Target, a bacterial polymerase/histidinol phosphatase N-terminal domain-containing protein (possibly one domain of it): MTEELIKVDFHCHSDASPDSLVKPAELIATARERGITRMVVTDHNTIRGALRCKELDPELIIVGEEVQTTCSELLASFVTKEVPRDLEPKEAIACLRDQGAFISISHPFDPHRGWQIKDLLAIIDLVDAVEVFNARCYKPEWNLQAMEFAGEHGKPGTVGSDSHSLYEIGGAGLMVPAFETADELRAVIHRGKVEAELASPLVHLGSRYAKWVKSFFPIEES

Starting design, an 88-residue minibinder: MDALEELKRKYGGRIPEDGIYVFDLERLGEDEYRLTVIFALDVDGELRAPEEVFDFYEEEEDVEALLRELDEFNREVASYIRRYRRRR

A model of the two together, with the target as the first chain:
Amino acid sequence: MTEELIKVDFHCHSDASPDSLVKPAELIATARERGITRMVVTDHNTIRGALRCKELDPELIIVGEEVQTTCSELLASFVTKEVPRDLEPKEAIACLRDQGAFISISHPFDPHRGWQIKDLLAIIDLVDAVEVFNARCYKPEWNLQAMEFAGEHGKPGTVGSDSHSLYEIGGAGLMVPAFETADELRAVIHRGKVEAELASPLVHLGSRYAKWVKSFFPIEES
Amino acid sequence: MDALEELKRKYGGRIPEDGIYVFDLERLGEDEYRLTVIFALDVDGELRAPEEVFDFYEEEEDVEALLRELDEFNREVASYIRRYRRRR
């Protein structure tokens, strides 16, 4: 057994997301420069960006997806088939589980983007982890609540920068033993240690204006 | 040289050729600044801006960090717009 720890960011966006301008090549270069060992690219409701990143750097990149449900969002790693948006949470989880993906609950206690407690309780036993640190949370208390919830339900935590800009990459990661597959990740993630800082409040403005910019300057992503 | 003038000179309150923001910086006290950010774009010769402006009330060190972040974001936007224009 190796005790070598790697830094993993479980939550980031490329220019395949409507609110991000980050090009795959720059995402990769920046992540490596800032000490990220594995990066799960989790664009909104698509794996297209993650696949482009994986093609450029298969050692760094894990294909993922941030999936919008009828309630809130799920984070998936090791995704091979895109899961469509706006499914009921249990249906989305089933689609992800059928392909062997690692499933985390995204920013559960963020009052702007998170989950209602009844819906969290309905799915907590069906997921692999909870996002216990999201660098885009305005308040550290929201991440603390996620950590407490995960602990109360015996779930490990994922950590994400939720980066939508190059500036944000490298600010958050989970220090965890090396893994190559979703099952290996499930086996080691409970040993993970958070290494992260909250992003500045400007990042929320930046992503809003990235989306606005793309409305005037749309680029086909095929 | 005054810290306010140095920050304005370095980061400027203008729309870069490919850029997306204008800001204003006002000194309110000894180490208290108001940074106002307005995102603006030149779309085919027409200047566009959202209806909102954003104010940040910070000390000098924090203002400089925010301006660096805006500058990096501006470079990302400029790169994106140049990519769009090459495809036209």

The site centers on a largely nonpolar helical stretch of the target, including L202, Y209, W212, V213 and F216, followed by a loop bearing F217. Target residues L21 and S165 to Y167 lie alongside. The binder covers this surface with its strands and second helix. All structures and outcomes here are computed, not measured, with each effect resting on how a prediction model rates the interface.

The first variant, E72R, replaces a helix 2 glutamate resting against target Y167. It scores below the starting design, which remains the current lead. The arginine finds no consistent partner, and binder E76 loses target S165, suggesting that a longer, positive side chain fits this edge less well.

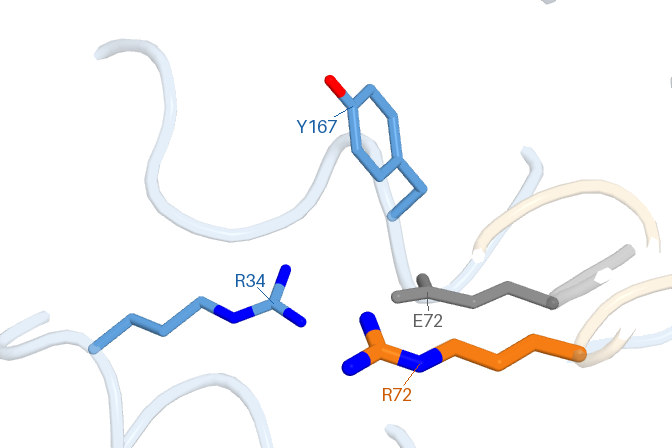
E72R near target R34 and Y167, with the old side chain gray, the new one orange and target residues blue. Here and below, any dashes link polar atoms that lie close in one sampled model; the description keeps to bonds found in a majority of the models.

In I20M+F39Y+V77R, binder I20 starts without a steady contact, F39 lies against target Y209, and V77 meets target L21 and V213. Predicted affinity decreases. The binder shifts: M20 reaches target L205, G206 and Y209, while Y39 and R77 hydrogen-bond to the backbone of target L205 and G206, respectively. These gains may not repay moving a charge into a nonpolar spot, though no change is tested alone.

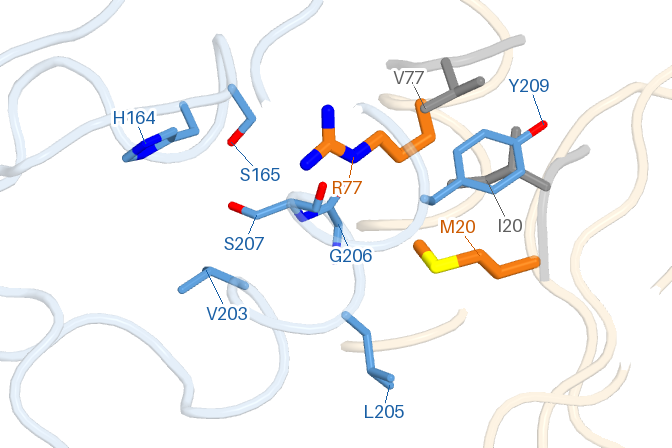
V77R and I20M near target L205, G206 and Y209, with the old binder laid onto the new pose.

Y84R swaps a helix 2 tyrosine that lies on target F217, P218 and I219. It is predicted to destabilize the complex greatly, and no reliable binding arrangement emerges. A charged group is probably a poor partner for this greasy loop.

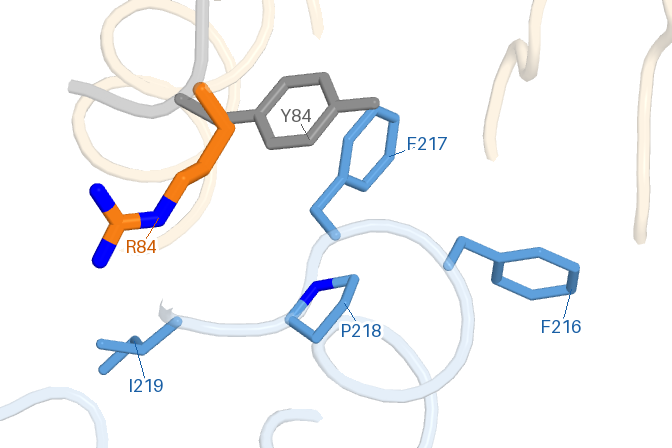
Y84R beside target F216, F217, P218 and I219.

F56Q+E69K+E76Y alters binder F56, which touches target L202; E69, which meets L202 and Y167 and hydrogen-bonds to S200; and E76, which contacts S165 and hydrogen-bonds to the L166 backbone. The variant scores far below the current lead, and the model cannot place it with confidence. Lost nonpolar cover, reversed charge and added bulk could each contribute.

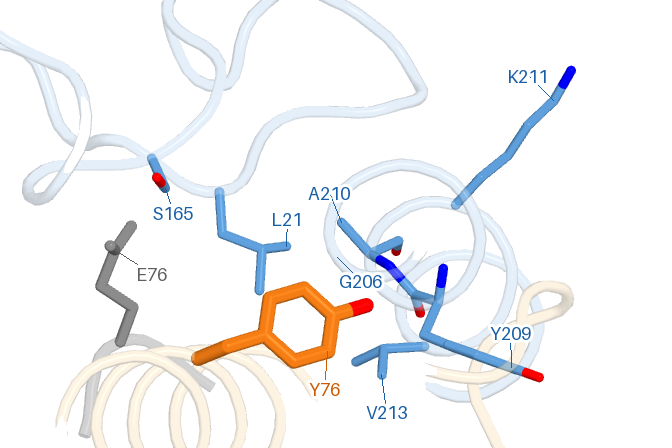
E76Y near target L21, S165 and Y209, with the variant laid onto the earlier pose.

F73R+Y84L+R87L falls along helix 2, where F73 covers target G206, Y84 lies on the F217 loop, and R87 touches target I219 and hydrogen-bonds to the E220 backbone. Predicted affinity decreases sharply, leaving no dependable model of the complex. Glycine leaves a hollow that a ring can fill, so arginine at 73 is a plausible but unisolated cause.

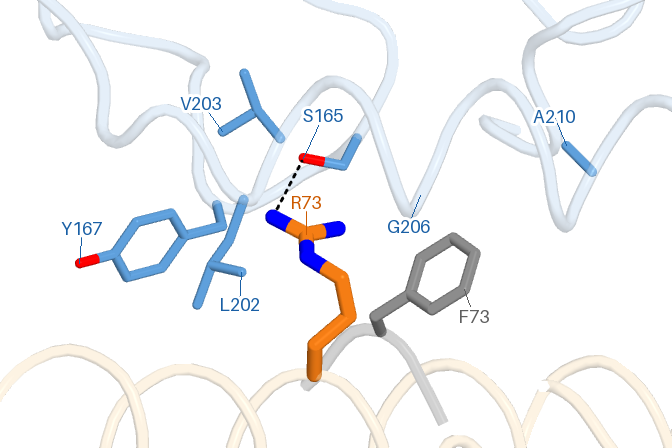
F73R among target S165, Y167, L202 and G206.

With F39N+L41K+F73L, the binder exchanges side chains that contact target Y209 (F39), W212 and V213 (L41), and G206 (F73). The result scores far below the current lead, and its placement is uncertain. Asparagine and lysine likely match the nonpolar target helix poorly, while the leucine's share cannot be separated.

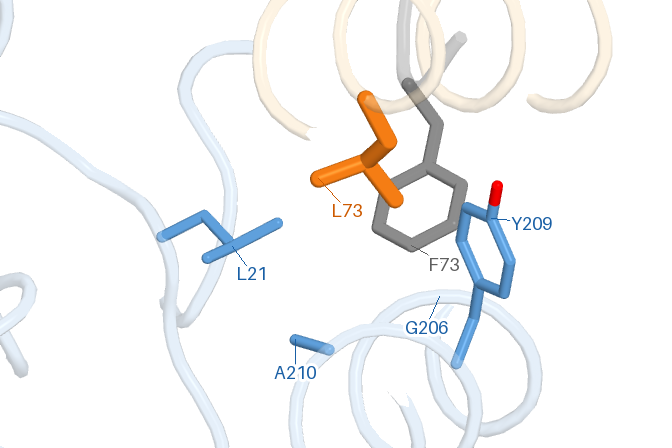
F73L near target L21, G206, Y209 and A210.

L41Q+L70N+Y84I revisits binder L41, on target W212 and V213, and Y84, on the F217 loop, and adds L70, on target L202. A large destabilization is predicted, with no trustworthy docking. Trading leucines for amides may leave nonpolar surface poorly covered, and this combination says little about isoleucine itself.

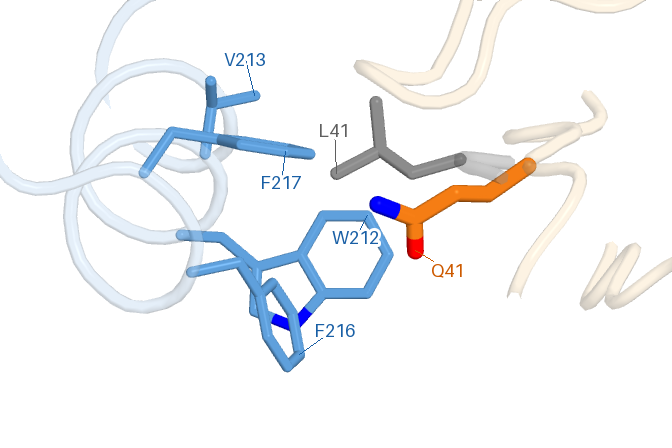
L41Q near target W212, V213, F216 and F217, with the variant laid onto the earlier pose.

F54Y adds a hydroxyl to a strand 4 ring that touches target L205. Predicted affinity is essentially unchanged, and the variant is not kept. The tyrosine still meets L205, so the ring appears to do the work.

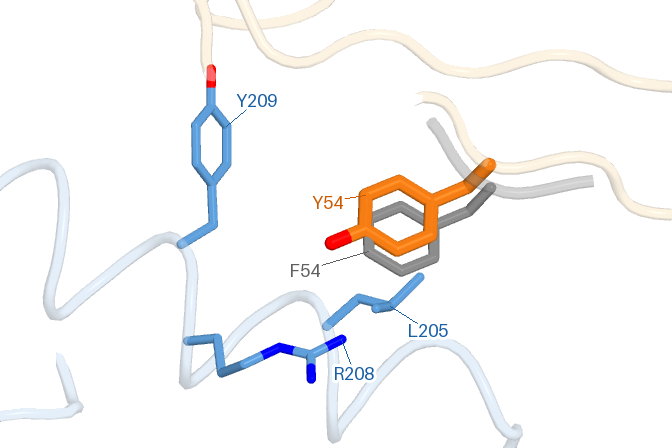
F54Y beside target L205, R208 and Y209.

A40S changes a strand 2 alanine with no regular target contact. It is predicted to stabilize the complex greatly and becomes the current lead. The backbones of binder S40 and G19 now hydrogen-bond to target Y209, and F39 extends to target R208 and W212, although P50, E69 and V77 each give up some packing. Because the new bonds use backbone atoms, serine probably acts indirectly, perhaps by adjusting how the strands sit.

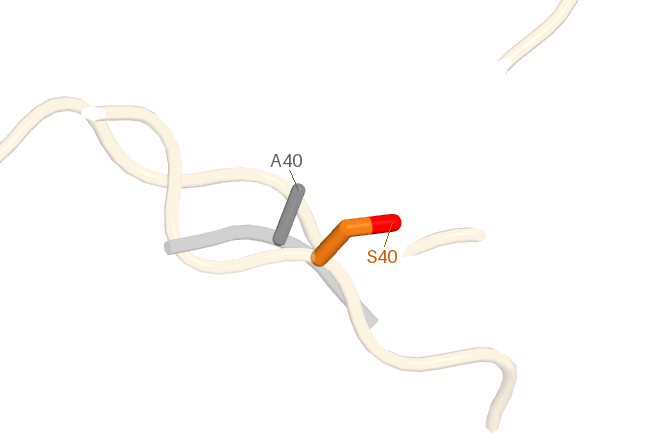
A40S, with no target residue close enough to be drawn.

I20H replaces a strand 1 isoleucine that, in the current lead, presses on target L205 and Y209. Predicted affinity drops steeply. Histidine only grazes Y209, binder G19 loses its hydrogen bond, and F39 lets go of target R208 and W212. The polar ring seems to unsettle the fit around Y209.

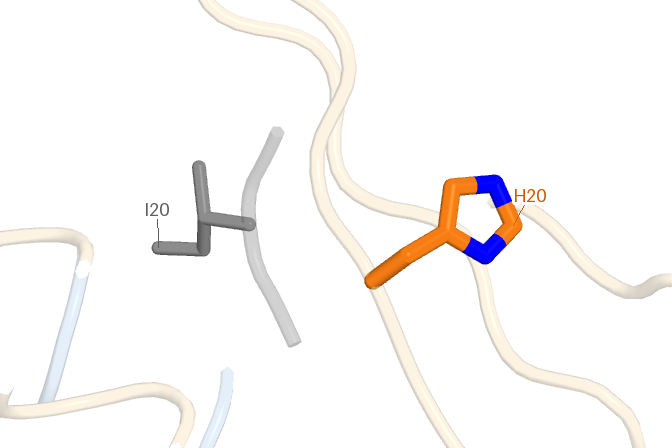
I20H with the old binder laid onto the new pose and no target residue near enough to draw.

In F39Y+D42N+E76D, binder F39 spans target L205, R208, Y209 and W212, D42 skims F217, and E76 contacts S165 and hydrogen-bonds to the L166 backbone. This variant scores below the current lead. Y39 loses R208, N42 stays marginal, and D76 merely brushes target L21. Aspartate may be too short to reach L166, but the tyrosine could also contribute.

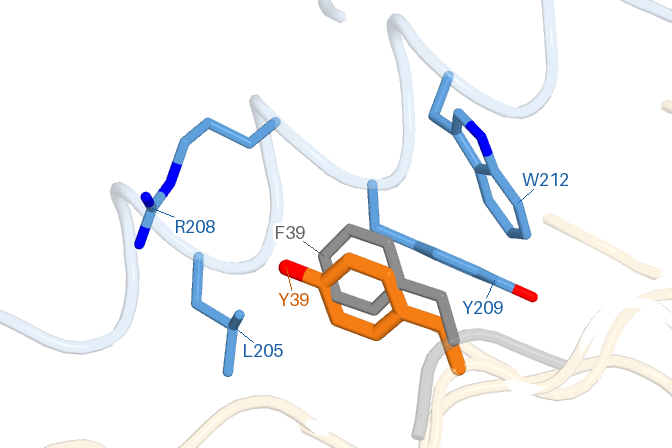
F39Y among target L205, R208, Y209 and W212.

L41Y enlarges a binder leucine now nestled among target W212, V213, F216 and F217. The complex is predicted to be much less stable, and the binder has no convincing position. The likely reason is that this cluster suits a compact nonpolar side chain and cannot take a large ring with a polar tip.

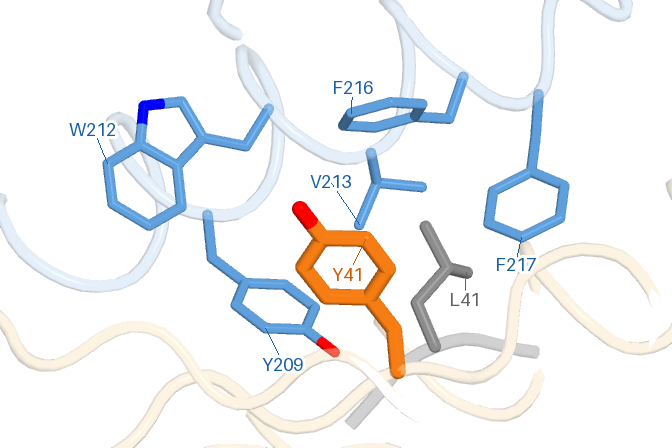
L41Y among target Y209, W212, V213, F216 and F217.

P50Q replaces a loop proline lying against target W212. It scores about level with the current lead and is not adopted. Glutamine keeps that contact and adds a hydrogen bond to W212, but binder Y80 loses target K214 and I81 loses F217, which may cancel the gain.

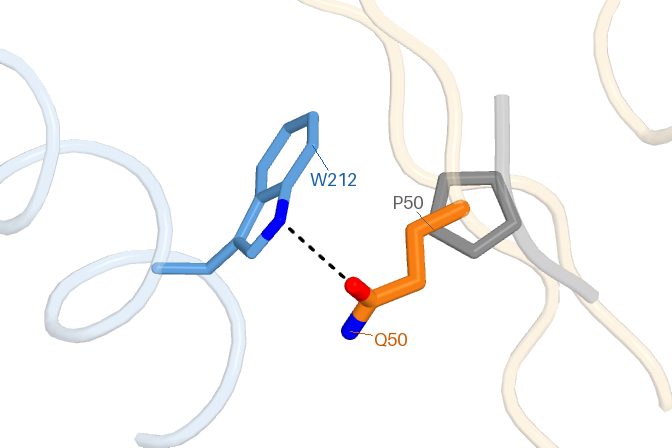
P50Q beside target W212.

Y84I comes next on its own, where the tyrosine now contacts target F217 and P218. Predicted affinity increases, making this the current lead. Isoleucine keeps F217, binder R88 joins it there as I81 leaves, and the backbone of binder V53 hydrogen-bonds to target R208. Position 84 thus appears to need nonpolar character more than a ring. The earlier loss with L41Q+L70N+Y84I probably came from the other changes, though that variant also lacked A40S.

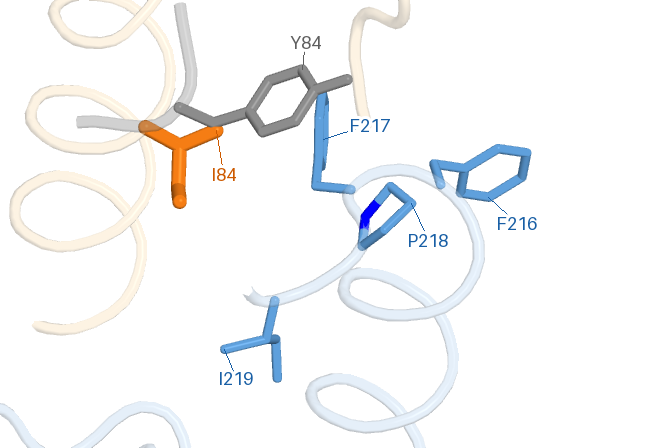
Y84I beside target F216, F217, P218 and I219.

Y57E+L66D+V77A changes binder Y57, which hardly reaches target P201; L66, which lies on S200, P201 and L202; and V77, now against Y209. The variant scores above the current lead and replaces it. E57 forms a salt bridge with target K139, and D66 hydrogen-bonds to target S200 as binder E69 gives up that role. A77 still touches Y209, and binder I81 gains target V213. Acidic groups plausibly suit this polar rim, and alanine may let the helix settle closer, but the credit cannot be divided.

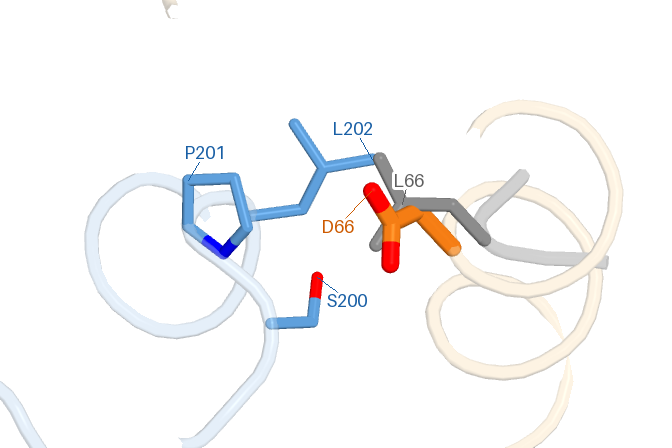
L66D beside target S200, P201 and L202.

The best design overall, A40S+Y57E+L66D+V77A+Y84I, has a confidently modelled interface and scores far above the start: MDALEELKRKYGGRIPEDGIYVFDLERLGEDEYRLTVIFSLDVDGELRAPEEVFDFEEEEEDVEADLRELDEFNREAASYIRRIRRRR

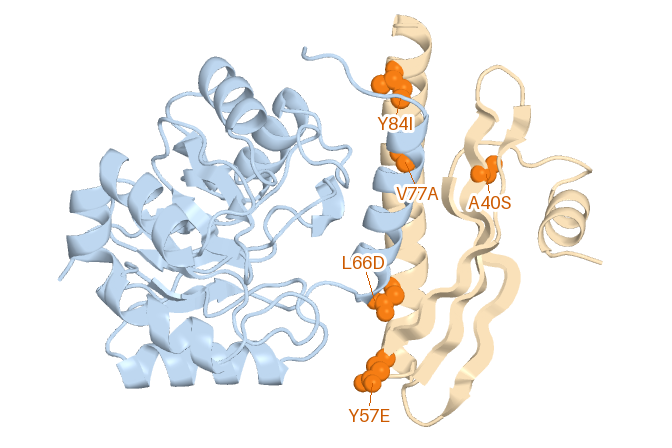
The final complex, with the target pale blue, the binder pale orange and side chains that differ from the start as orange spheres.

For this target, the predictions favor a nonpolar core with polar partners at its rim. Binder I20 and F39 cover target L205 and Y209, L41 fits the W212 to F217 cluster, and I84 meets F217. Serine at 40 accompanies backbone hydrogen bonds to Y209. Less certainly, since they were changed only in combinations, the predictions favor nonpolar F56 and L70 over target L202, a ring at 73 over G206, and a small residue at 77. At the rim they favor glutamate at 72 and, with the same caution, acidic residues at 57, 66 and 76, facing target K139, S200 and L166. Positions 50 and 54 tolerate glutamine and tyrosine, respectively. They disfavor histidine at 20, tyrosine at 41, arginine at 72 or 84, and combinations that put polar side chains into the core.